# Designing a Minibinder for a Maltose Acetyltransferase Domain-Containing Protein

The target is a maltose acetyltransferase domain-containing protein from *Lactiplantibacillus* sp. 231-9.

Target sequence: MDEHTLDPTEFNKMKNGGWYDVADPEIARVMTQANQLTFKFNYGDQEMDPETVKQRLFGQADESNLVFGPIRMSTGINTFLGEGAMVNYDCDFMDHAKIEIGSRTLIGPRCQLITDYHPLHADSRQLGKMFTKPIKIGADCWRWRNHHGWRHAGKQNYRWCWCGRHPFLR

Starting binder, 82 residues: SNFTEEEIMYLSIVGVTVDFMDRAIKEGQKKSVLLNHIEGFLDVFRDMKEDIDKSDFSKEAKDLFAKYVKELEELLEEVKNL

Predicted starting complex, target first:
């Protein structure tokens, strides 16, 4: 059995976390496609229904995932929605690296998830490159816990996540 | 009204959820998907309401929470009639 040893593409370096070449043609093509799909998602398309656009835009999404536009995404295909995960409006998913949203997790409005970083003091070997860190969201979100402990997983167990302050406080 | 931080957290959770589900209905999301989520949220929020009603939350917070739960129940009925 041959184990395939592959040099990672610049896209896969970006996706999985680390330094990558910002000028890579595959990355540019993926981002152009994501820009076209987000336009269709946000403003509609005569040929493609919204559910089909969503499923093409995201790396993982299905009909259980309720997602409100407008949304901004860098790649789309690097964002993976768990079963029943939901996204409120005006979110910005800078998903150069993987973004994973846990099942039945509600992302509040105007959230910005950033995986791409411009280093302040990169040496000359890093010129023309950026650095990524993947994001997972789920366990750090608020969950309801009654007097008797957590409700069972998969029995209407939802999580609420806000970036910054709670909307009601604002 | 001035609510405590704990009251604001609970009111925000239920208020945002009602707003989210109302928008999902207006966007024409699939009936079975809407029912599944609204029924799941109501299960959670009715449990919360029992605890809140026994708590030292202000009358205003208890009333507003109950109003949001009622609004979600009204959304459930709306979806059932789609």
């Amino acid at each position: 059995m041959d184990e395939h040893t592959l040099d990672p593409t610049e896209f896969n370096k970006m996706k999985n976390g680390g330094w990558y070449d910002v000028a890579d043609p595959e990355i540019a093509r993926v981002m152009t496609q994501a820009n076209q799909l987000t336009f269709k998602f946000n403003y509609g398309d005569q040929e493609m229904d919204p559910e089909t656009v969503k499923q093409r835009l995201f790396g993982q999404a299905d009909e259980s995932n309720l997602v409100f536009g407008p949304i901004r995404m860098s790649t789309g295909i690097n964002t993976f929605l768990g079963e029943g995960a939901m996204v409120n409006y005006d979110c910005d998913f800078m998903d150069h690296a993987k973004i994973e949203i846990g099942s039945r997790t509600l992302i509040g409005p105007r959230c910005q998830l950033i995986t791409d970083y411009h280093p302040l003091h990169a040496d000359s070997r890093q010129l023309g490159k950026m650095f990524t860190k993947p994001i997972k969201i789920g366990a750090d979100c608020w969950r309801w816990r009654n007097h008797h402990g957590w409700r069972h997983a998969g029995k209407q167990n939802y999580r609420w996540c806000w970036c910054g302050r709670h909307p009601f406080l604002r | 009204s001035n609510f405590t931080e704990e009251e604001i957290m609970y009111l925000s959770i239920v208020g945002v959820t009602v707003d989210f589900m109302d928008r999902a209905i207006k966007e024409g999301q699939k009936k079975s998907v809407l029912l599944n989520h609204i029924e799941g949220f109501l299960d959670v929020f009715r449990d919360m309401k029992e605890d809140i009603d026994k708590s030292d939350f202000s009358k205003e917070a208890k009333d507003l929470f109950a109003k949001y739960v009622k609004e979600l129940e009204e959304l459930l009925e709306e979806v059932k009639n789609l």

No laboratory measurements went into this post: the structures and the binding effects described here are all computational predictions.

## Round 1: p.Thr17Glu

The complex formed by the target and the binder bearing p.Thr17Glu is likely much looser than with the current lead, so the starting design stayed in place. Thr17 sits on the binder's first helix, where it hydrogen-bonded to the target's Trp160. The model could not place Glu17 with confidence, and that bond was gone. A likely reason is that a larger, negatively charged side chain fits poorly beside an aromatic residue where a small polar one had been comfortable.

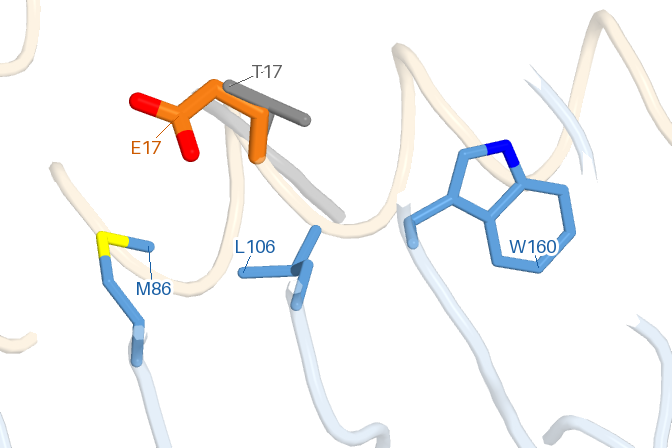
Close-up of p.Thr17Glu, with the old side chain in gray, the new one in orange and the target's Met86, Leu106 and Trp160 in blue. Each close-up shows one of several predicted models, with close polar atoms joined by dashes; some don't hold up in repeat predictions, and the text doesn't count them.

## Round 2: p.Ile13Asn + p.Val14Ile + p.Phe41Met

Once p.Ile13Asn + p.Val14Ile + p.Phe41Met is in the sequence, affinity is predicted to be about unchanged, and the lead stayed as it was. On helix 1, Ile13 had lain against the target's Trp142 and Trp160. Asn13 kept both contacts, added a hydrogen bond from its own backbone to Trp160 and gained another to Trp162. Residue 14 had no steady contact before or after. On helix 2, Phe41 had touched the target's Met86, Tyr158 and Trp160, while Met41 kept only Tyr158. The new polar contacts may have offset the lost hydrophobic ones, though the edits were not tested apart.

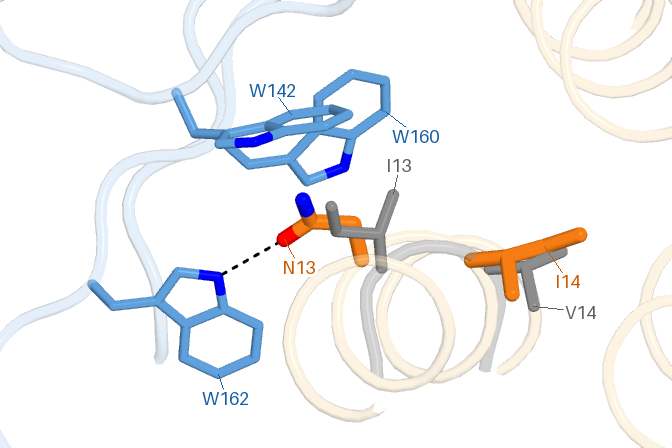
Close-up of p.Ile13Asn and p.Val14Ile, with the target's Trp142, Trp160 and Trp162.

## Round 3: p.Phe41Arg

With p.Phe41Arg in place, the binder plausibly binds the target far worse, and the edit was dropped. Arg41 still reached the target's Met86 and Tyr158, picked up Leu106, and hydrogen-bonded through its side chain to the backbone of Arg104. It lost Trp160, however, and the binder's His37 lost its hydrogen bond to Tyr158. The probable cost is placing a positive charge among mostly hydrophobic and aromatic neighbors, which one new hydrogen bond did not repay.

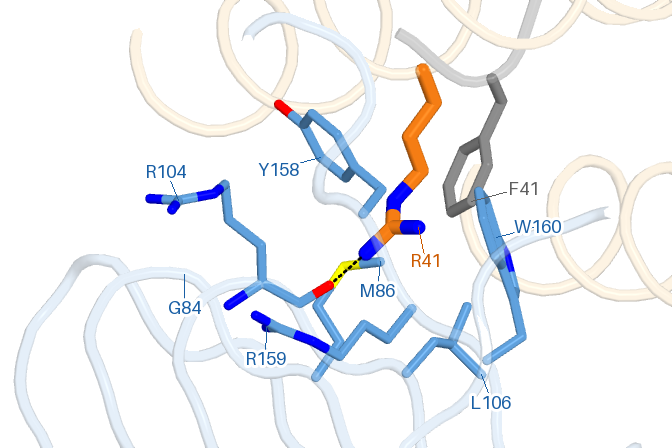
Close-up of p.Phe41Arg, with the target's Gly84, Met86, Arg104, Leu106, Tyr158, Arg159 and Trp160.

## Round 4: p.Arg23Trp + p.Asn36Asp + p.Phe41His

Adding p.Arg23Trp + p.Asn36Asp + p.Phe41His to the binder should make binding weaker, by prediction, and the lead did not change. On helix 1, Arg23 had rested on the target's Phe68 and Tyr89; Trp23 kept Phe68 and exchanged Tyr89 for Val67. On helix 2, Asn36 had made only a glancing contact with Tyr158. Asp36 formed a salt bridge with the target's Arg104 but also came close to Glu83, which carries the same negative charge. His41 held Met86 and Tyr158, gained Leu106 and lost Trp160. Thr17 also lost its hydrogen bond to Trp160. Any of these could have contributed, and the round cannot say which mattered most.

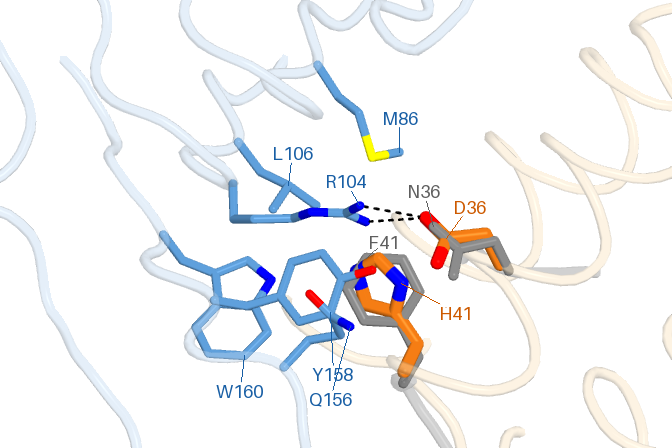
Close-up of p.Phe41His and p.Asn36Asp, with the target's Met86, Arg104, Leu106, Gln156, Tyr158 and Trp160.

## Round 5: p.Met9Arg

The complex formed by the target and the binder bearing p.Met9Arg is likely tighter than with the current lead, so this edit was carried forward. Residue 9 is near the start of helix 1, and both Met9 and Arg9 lay against the target's Trp142. Nearby, Ser12 gained a contact with His166, while Arg23 lost Tyr89 and Met48 lost Trp142. The contact list alone does not account for the gain. One possibility is that a positively charged side chain interacts more favorably with the electron-rich face of a tryptophan.

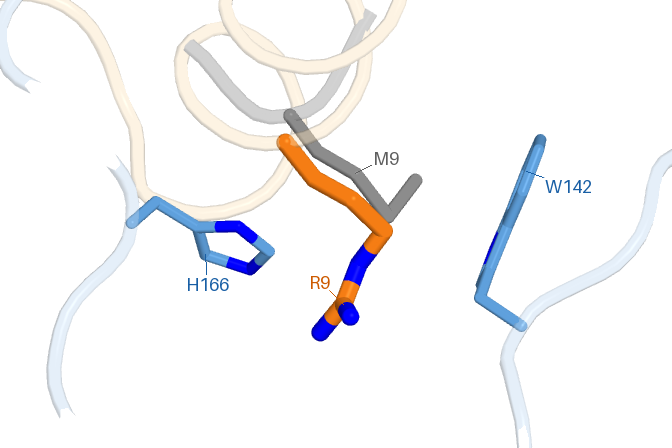
Close-up of p.Met9Arg, with the target's Trp142 and His166.

## Round 6: p.Asn36Lys

Once p.Asn36Lys is in the sequence, affinity is predicted to be about unchanged, and the lead was kept. Asn36, on helix 2, had only brushed the target's Gln156 and Tyr158. Lys36 formed a salt bridge with Glu83, an obvious match of opposite charges. Elsewhere, Met48 regained Trp142, but Ser12 lost His166 and Val16 lost Pro167. A salt bridge at an exposed edge often earns little, because both charges must give up water to form it.

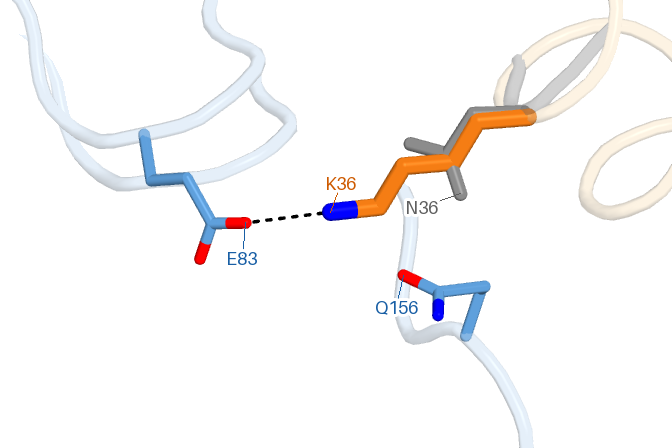
Close-up of p.Asn36Lys, with the target's Glu83 and Gln156.

## Round 7: p.Val18Ile + p.Val33Leu + p.Phe45Ile

With p.Val18Ile + p.Val33Leu + p.Phe45Ile in place, the binder plausibly binds the target worse, and the lead stayed put. Residue 18, on helix 1, had at most a faint contact with the target's Arg170, then none that held. On helix 2, Leu33 kept Leu66 but exchanged Glu63 for Ser64. Ile45 still touched Trp160, as Phe45 had. Farther off, Arg9 lost Trp142 and Phe20 lost Val87. Giving up an aromatic ring against Trp160 may have hurt, but the three edits cannot be separated.

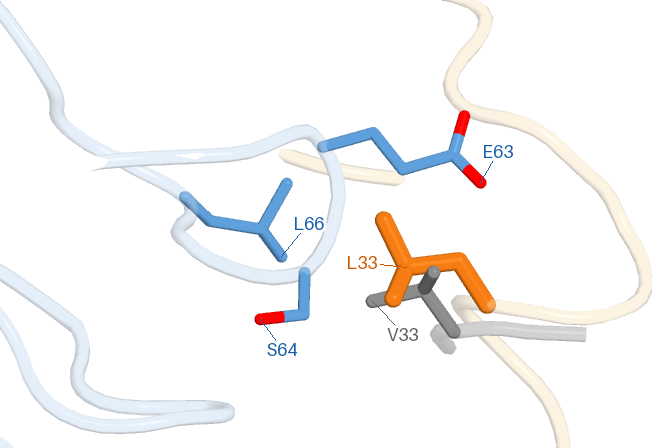
Close-up of p.Val33Leu, with the target's Glu63, Ser64 and Leu66.

## Round 8: p.Gln29Phe

Adding p.Gln29Phe to the binder should make binding tighter, by prediction, and the edit joined the lead. Residue 29 lies in the loop between the first two helices. Gln29 had rested on the target's Leu66; Phe29 covered both Leu66 and Phe68. Arg23 regained Tyr89 and Phe41 gained Leu106, while Ser12 and Val16 lost His166 and Pro167. The likely reason is simple: a hydrophobic, aromatic side chain suits this greasy patch better than a polar amide.

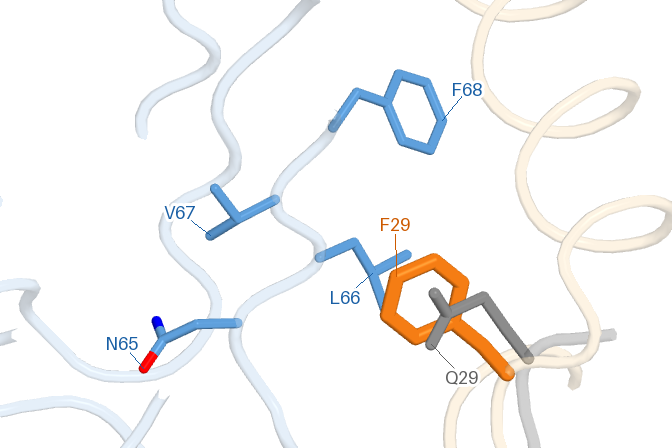
Close-up of p.Gln29Phe, with the target's Asn65, Leu66, Val67 and Phe68.

## Round 9: p.Phe20His + p.Phe29Met + p.Asp43Met

The complex formed by the target and the binder bearing p.Phe20His + p.Phe29Met + p.Asp43Met is likely much looser than with the current lead, which therefore stood. Phe20, on helix 1, had touched the target's Leu66, Phe68, Met86, Val87 and Asn88. Phe29 had covered Leu66 and Phe68, and Asp43, on helix 2, had only grazed His152. None of the three replacements could be placed reliably. Putting a more polar histidine where Phe20 had been buried against so many residues is a plausible cause, but the edits came as a set.

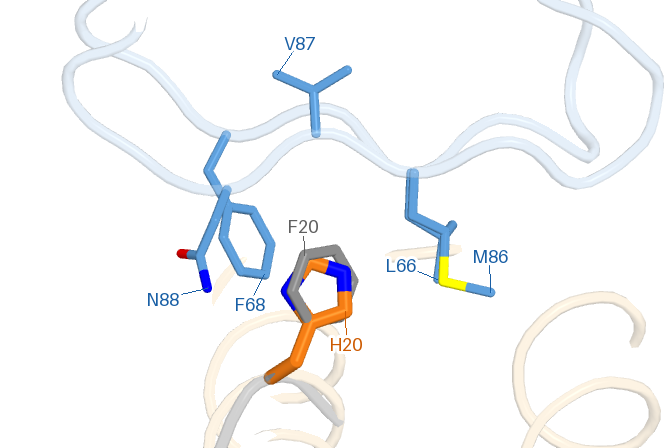
Close-up of p.Phe20His, laid onto the earlier design's pose, with the target's Leu66, Phe68, Met86, Val87 and Asn88.

## Round 10: p.Glu39Lys

Once p.Glu39Lys is in the sequence, affinity is predicted to be about unchanged, so it was not adopted. Residue 39 is on helix 2, and neither the original glutamate nor the new lysine kept a steady contact with the target. Even a full reversal of charge probably matters little at a position this far from the interface.

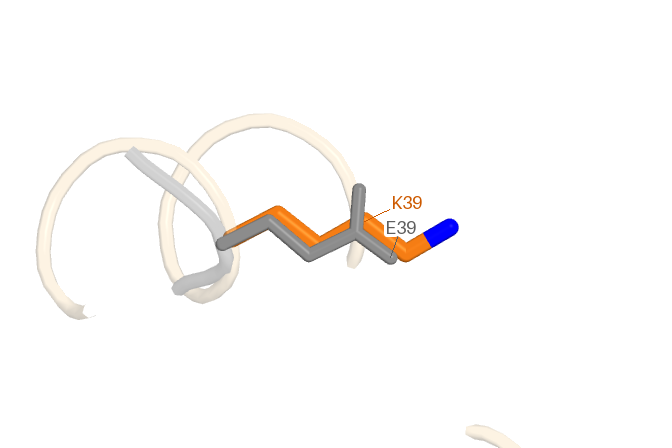
Close-up of p.Glu39Lys, where no target residue is close enough to be drawn.

## Round 11: p.Leu34Arg + p.His37Thr + p.Asp43Glu

With p.Leu34Arg + p.His37Thr + p.Asp43Glu in place, the binder plausibly binds the target far worse, and the lead was unchanged. All three positions are on helix 2. His37 had hydrogen-bonded to the target's Ser64 backbone and to Tyr158, while also touching Leu66, Gly84 and Met86. Thr37 kept only Leu66. Leu34 had barely met Leu66, and Arg34 met nothing steadily; residue 43 made only faint contacts either way. The shorter threonine's loss of both hydrogen bonds is the most visible damage, though the edits were not isolated.

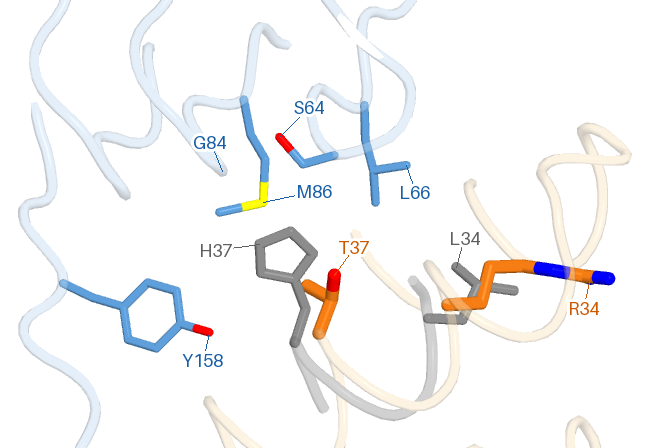
Close-up of p.His37Thr and p.Leu34Arg, with the target's Ser64, Leu66, Gly84, Met86 and Tyr158.

## Round 12: p.Asn36Lys

Adding p.Asn36Lys to the binder, now in the presence of Phe29, should make binding no different, by prediction. The lead stayed as it was. Lys36 again replaced faint contacts with the target's Gln156 and Tyr158 by a salt bridge to Glu83, and Val16 gained Trp162. As before, the new charge pair probably paid for itself and little more.

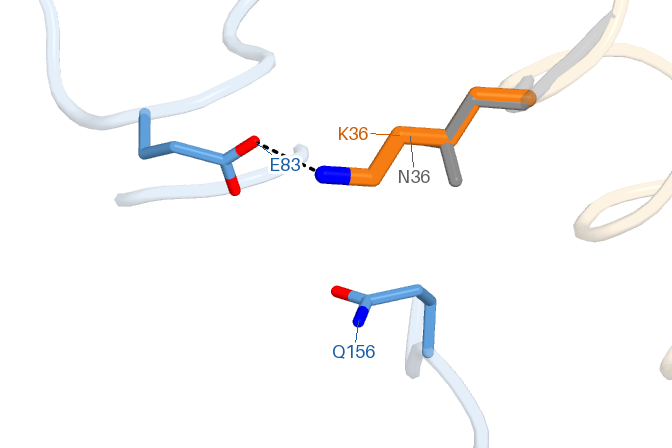
Close-up of p.Asn36Lys in the later lead, with the target's Glu83 and Gln156.

## Round 13: p.Asp63Glu

The complex formed by the target and the binder bearing p.Asp63Glu is likely no different from the current lead, which was retained. Residue 63 is on helix 3 and had no steady target contact in either form. Elsewhere, Asp19 gained a salt bridge with the target's Arg170 while Asp47 lost one with Arg151. The edit itself preserves the negative charge, so a small effect is unsurprising.

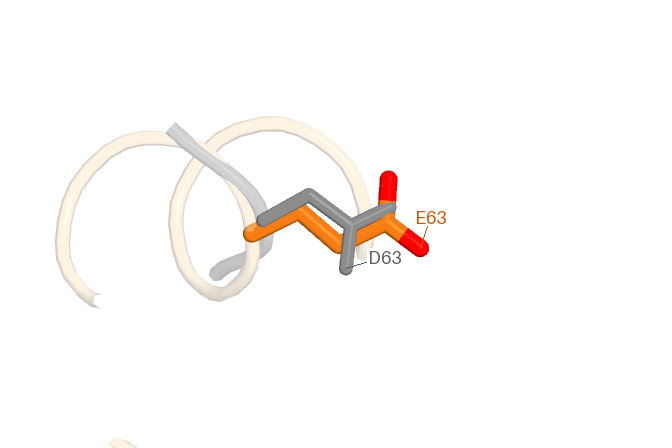
Close-up of p.Asp63Glu, where no target residue is close enough to be drawn.

## Round 14: p.Ile8Thr + p.Tyr10His + p.Glu27Lys

Once p.Ile8Thr + p.Tyr10His + p.Glu27Lys is in the sequence, affinity is predicted to be higher, and all three edits were carried forward. They sit on helix 1. Residue 8 had no steady contact before or after. Tyr10 had lain against the target's Trp142 and Trp144, whereas His10 only grazed Trp144. Residue 27 stayed on Phe68, with a positive charge replacing a negative one. Arg23 exchanged a hydrogen bond to the backbone of Gly69 for one to Asn88. The contacts do not clearly explain the gain; lysine's charge may suit the aromatic face of Phe68 better, but no single edit can claim the credit.

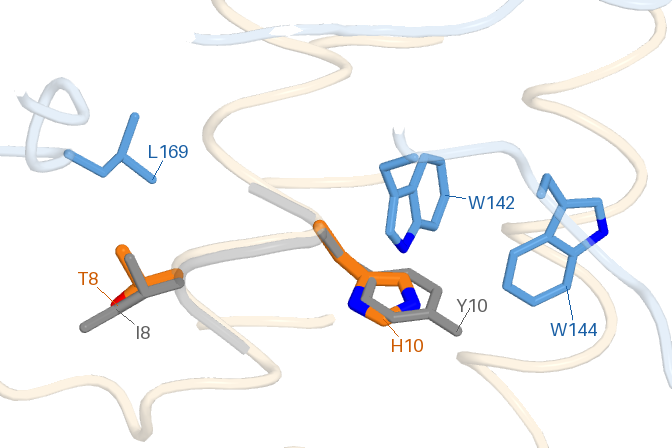
Close-up of p.Tyr10His and p.Ile8Thr, with the target's Trp142, Trp144 and Leu169.

## Round 15: p.Phe41Leu

With p.Phe41Leu in place, the binder plausibly binds the target about the same, and the lead kept its phenylalanine. Phe41 had touched the target's Met86, Leu106, Tyr158 and Trp160; Leu41 kept the last two. Leucine is smaller but still hydrophobic, which probably preserves what this pocket needs most.

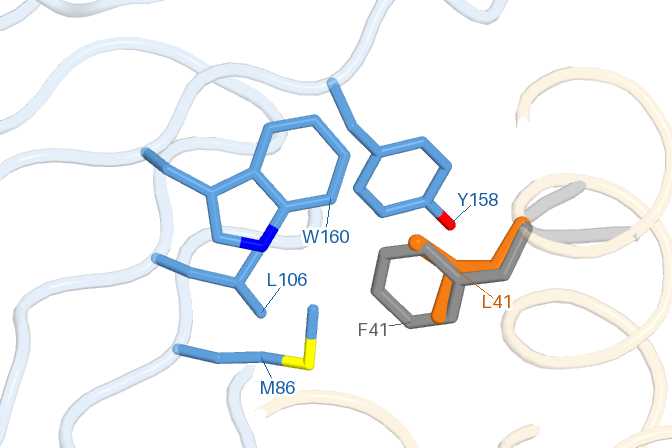
Close-up of p.Phe41Leu, with the target's Met86, Leu106, Tyr158 and Trp160.

## Round 16: p.Asp43Glu

Adding p.Asp43Glu to the binder should make binding no different, by prediction, so aspartate remained. On helix 2, Asp43 had grazed the target's Gly154 and Gln156, and Glu43 settled more firmly on Gln156. The charge is the same and the extra reach modest, which fits the flat result.

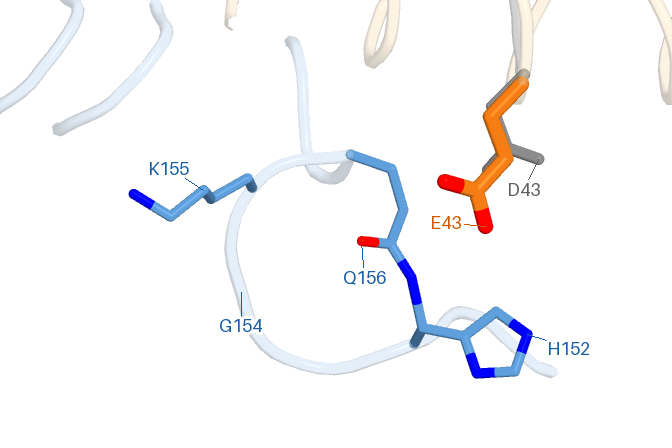
Close-up of p.Asp43Glu, with the target's His152, Gly154, Lys155 and Gln156.

## Round 17: p.Leu64Tyr

The complex formed by the target and the binder bearing p.Leu64Tyr is likely no different from the current lead, which was kept. Residue 64 is on helix 3, and neither leucine nor tyrosine made a steady contact with the target. With no interface role to improve or spoil, little change would be expected.

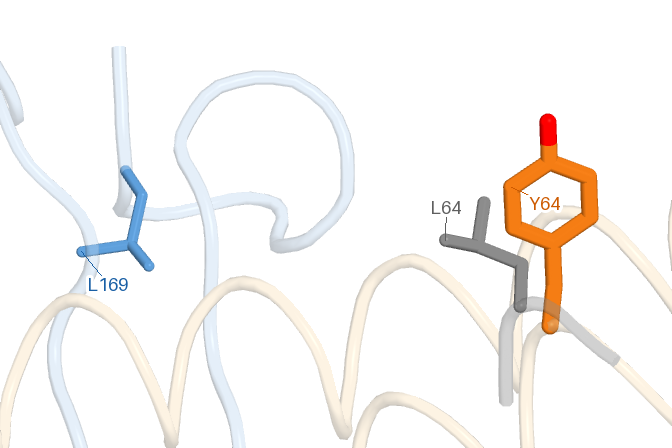
Close-up of p.Leu64Tyr, with the target's Leu169.

## The final design

The best design is the lead from round 14. It carries p.Ile8Thr, p.Met9Arg, p.Tyr10His, p.Glu27Lys and p.Gln29Phe, and is predicted to bind far better than the starting binder.

Final binder sequence: SNFTEEETRHLSIVGVTVDFMDRAIKKGFKKSVLLNHIEGFLDVFRDMKEDIDKSDFSKEAKDLFAKYVKELEELLEEVKNL

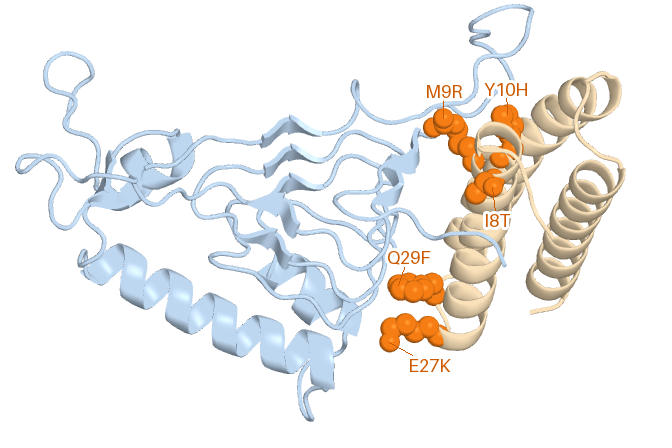
The whole final complex, with the target in pale blue, the binder in pale orange and the side chains that differ from the start as orange spheres.

## What this target wants from a binder

The predictions favor a binder whose first two helices and connecting loop cover a hydrophobic, aromatic-rich surface. Phe29 belongs over the target's Leu66 and Phe68, where it beat glutamine on its own. Phe20 spans the same patch and reaches Met86, Val87 and Asn88. Replacing it with histidine coincided with a large predicted loss, but other edits came with it.

Position 41 wants a hydrophobic side chain facing Tyr158 and its neighbors. Leucine alone did about as well as phenylalanine, and methionine was tolerated within a group, while arginine alone was far worse. Position 17 favors a small polar residue that can hydrogen-bond to Trp160, not a glutamate. His37 appears valuable for its hydrogen bonds to Ser64 and Tyr158, though its replacement was never tested alone. At position 9, against Trp142, arginine is favored over methionine.

Lys27 on Phe68 came with a gain shared among three edits, so its own value remains open. A salt bridge from Lys36 to Glu83 was neutral twice, and changes at positions 39, 63 and 64, away from the interface, did nothing noticeable. The predictions therefore favor protecting the hydrophobic core and the hydrogen bonds beside it, keeping charge out of positions 17 and 41, and not expecting much from an added salt bridge at the edge.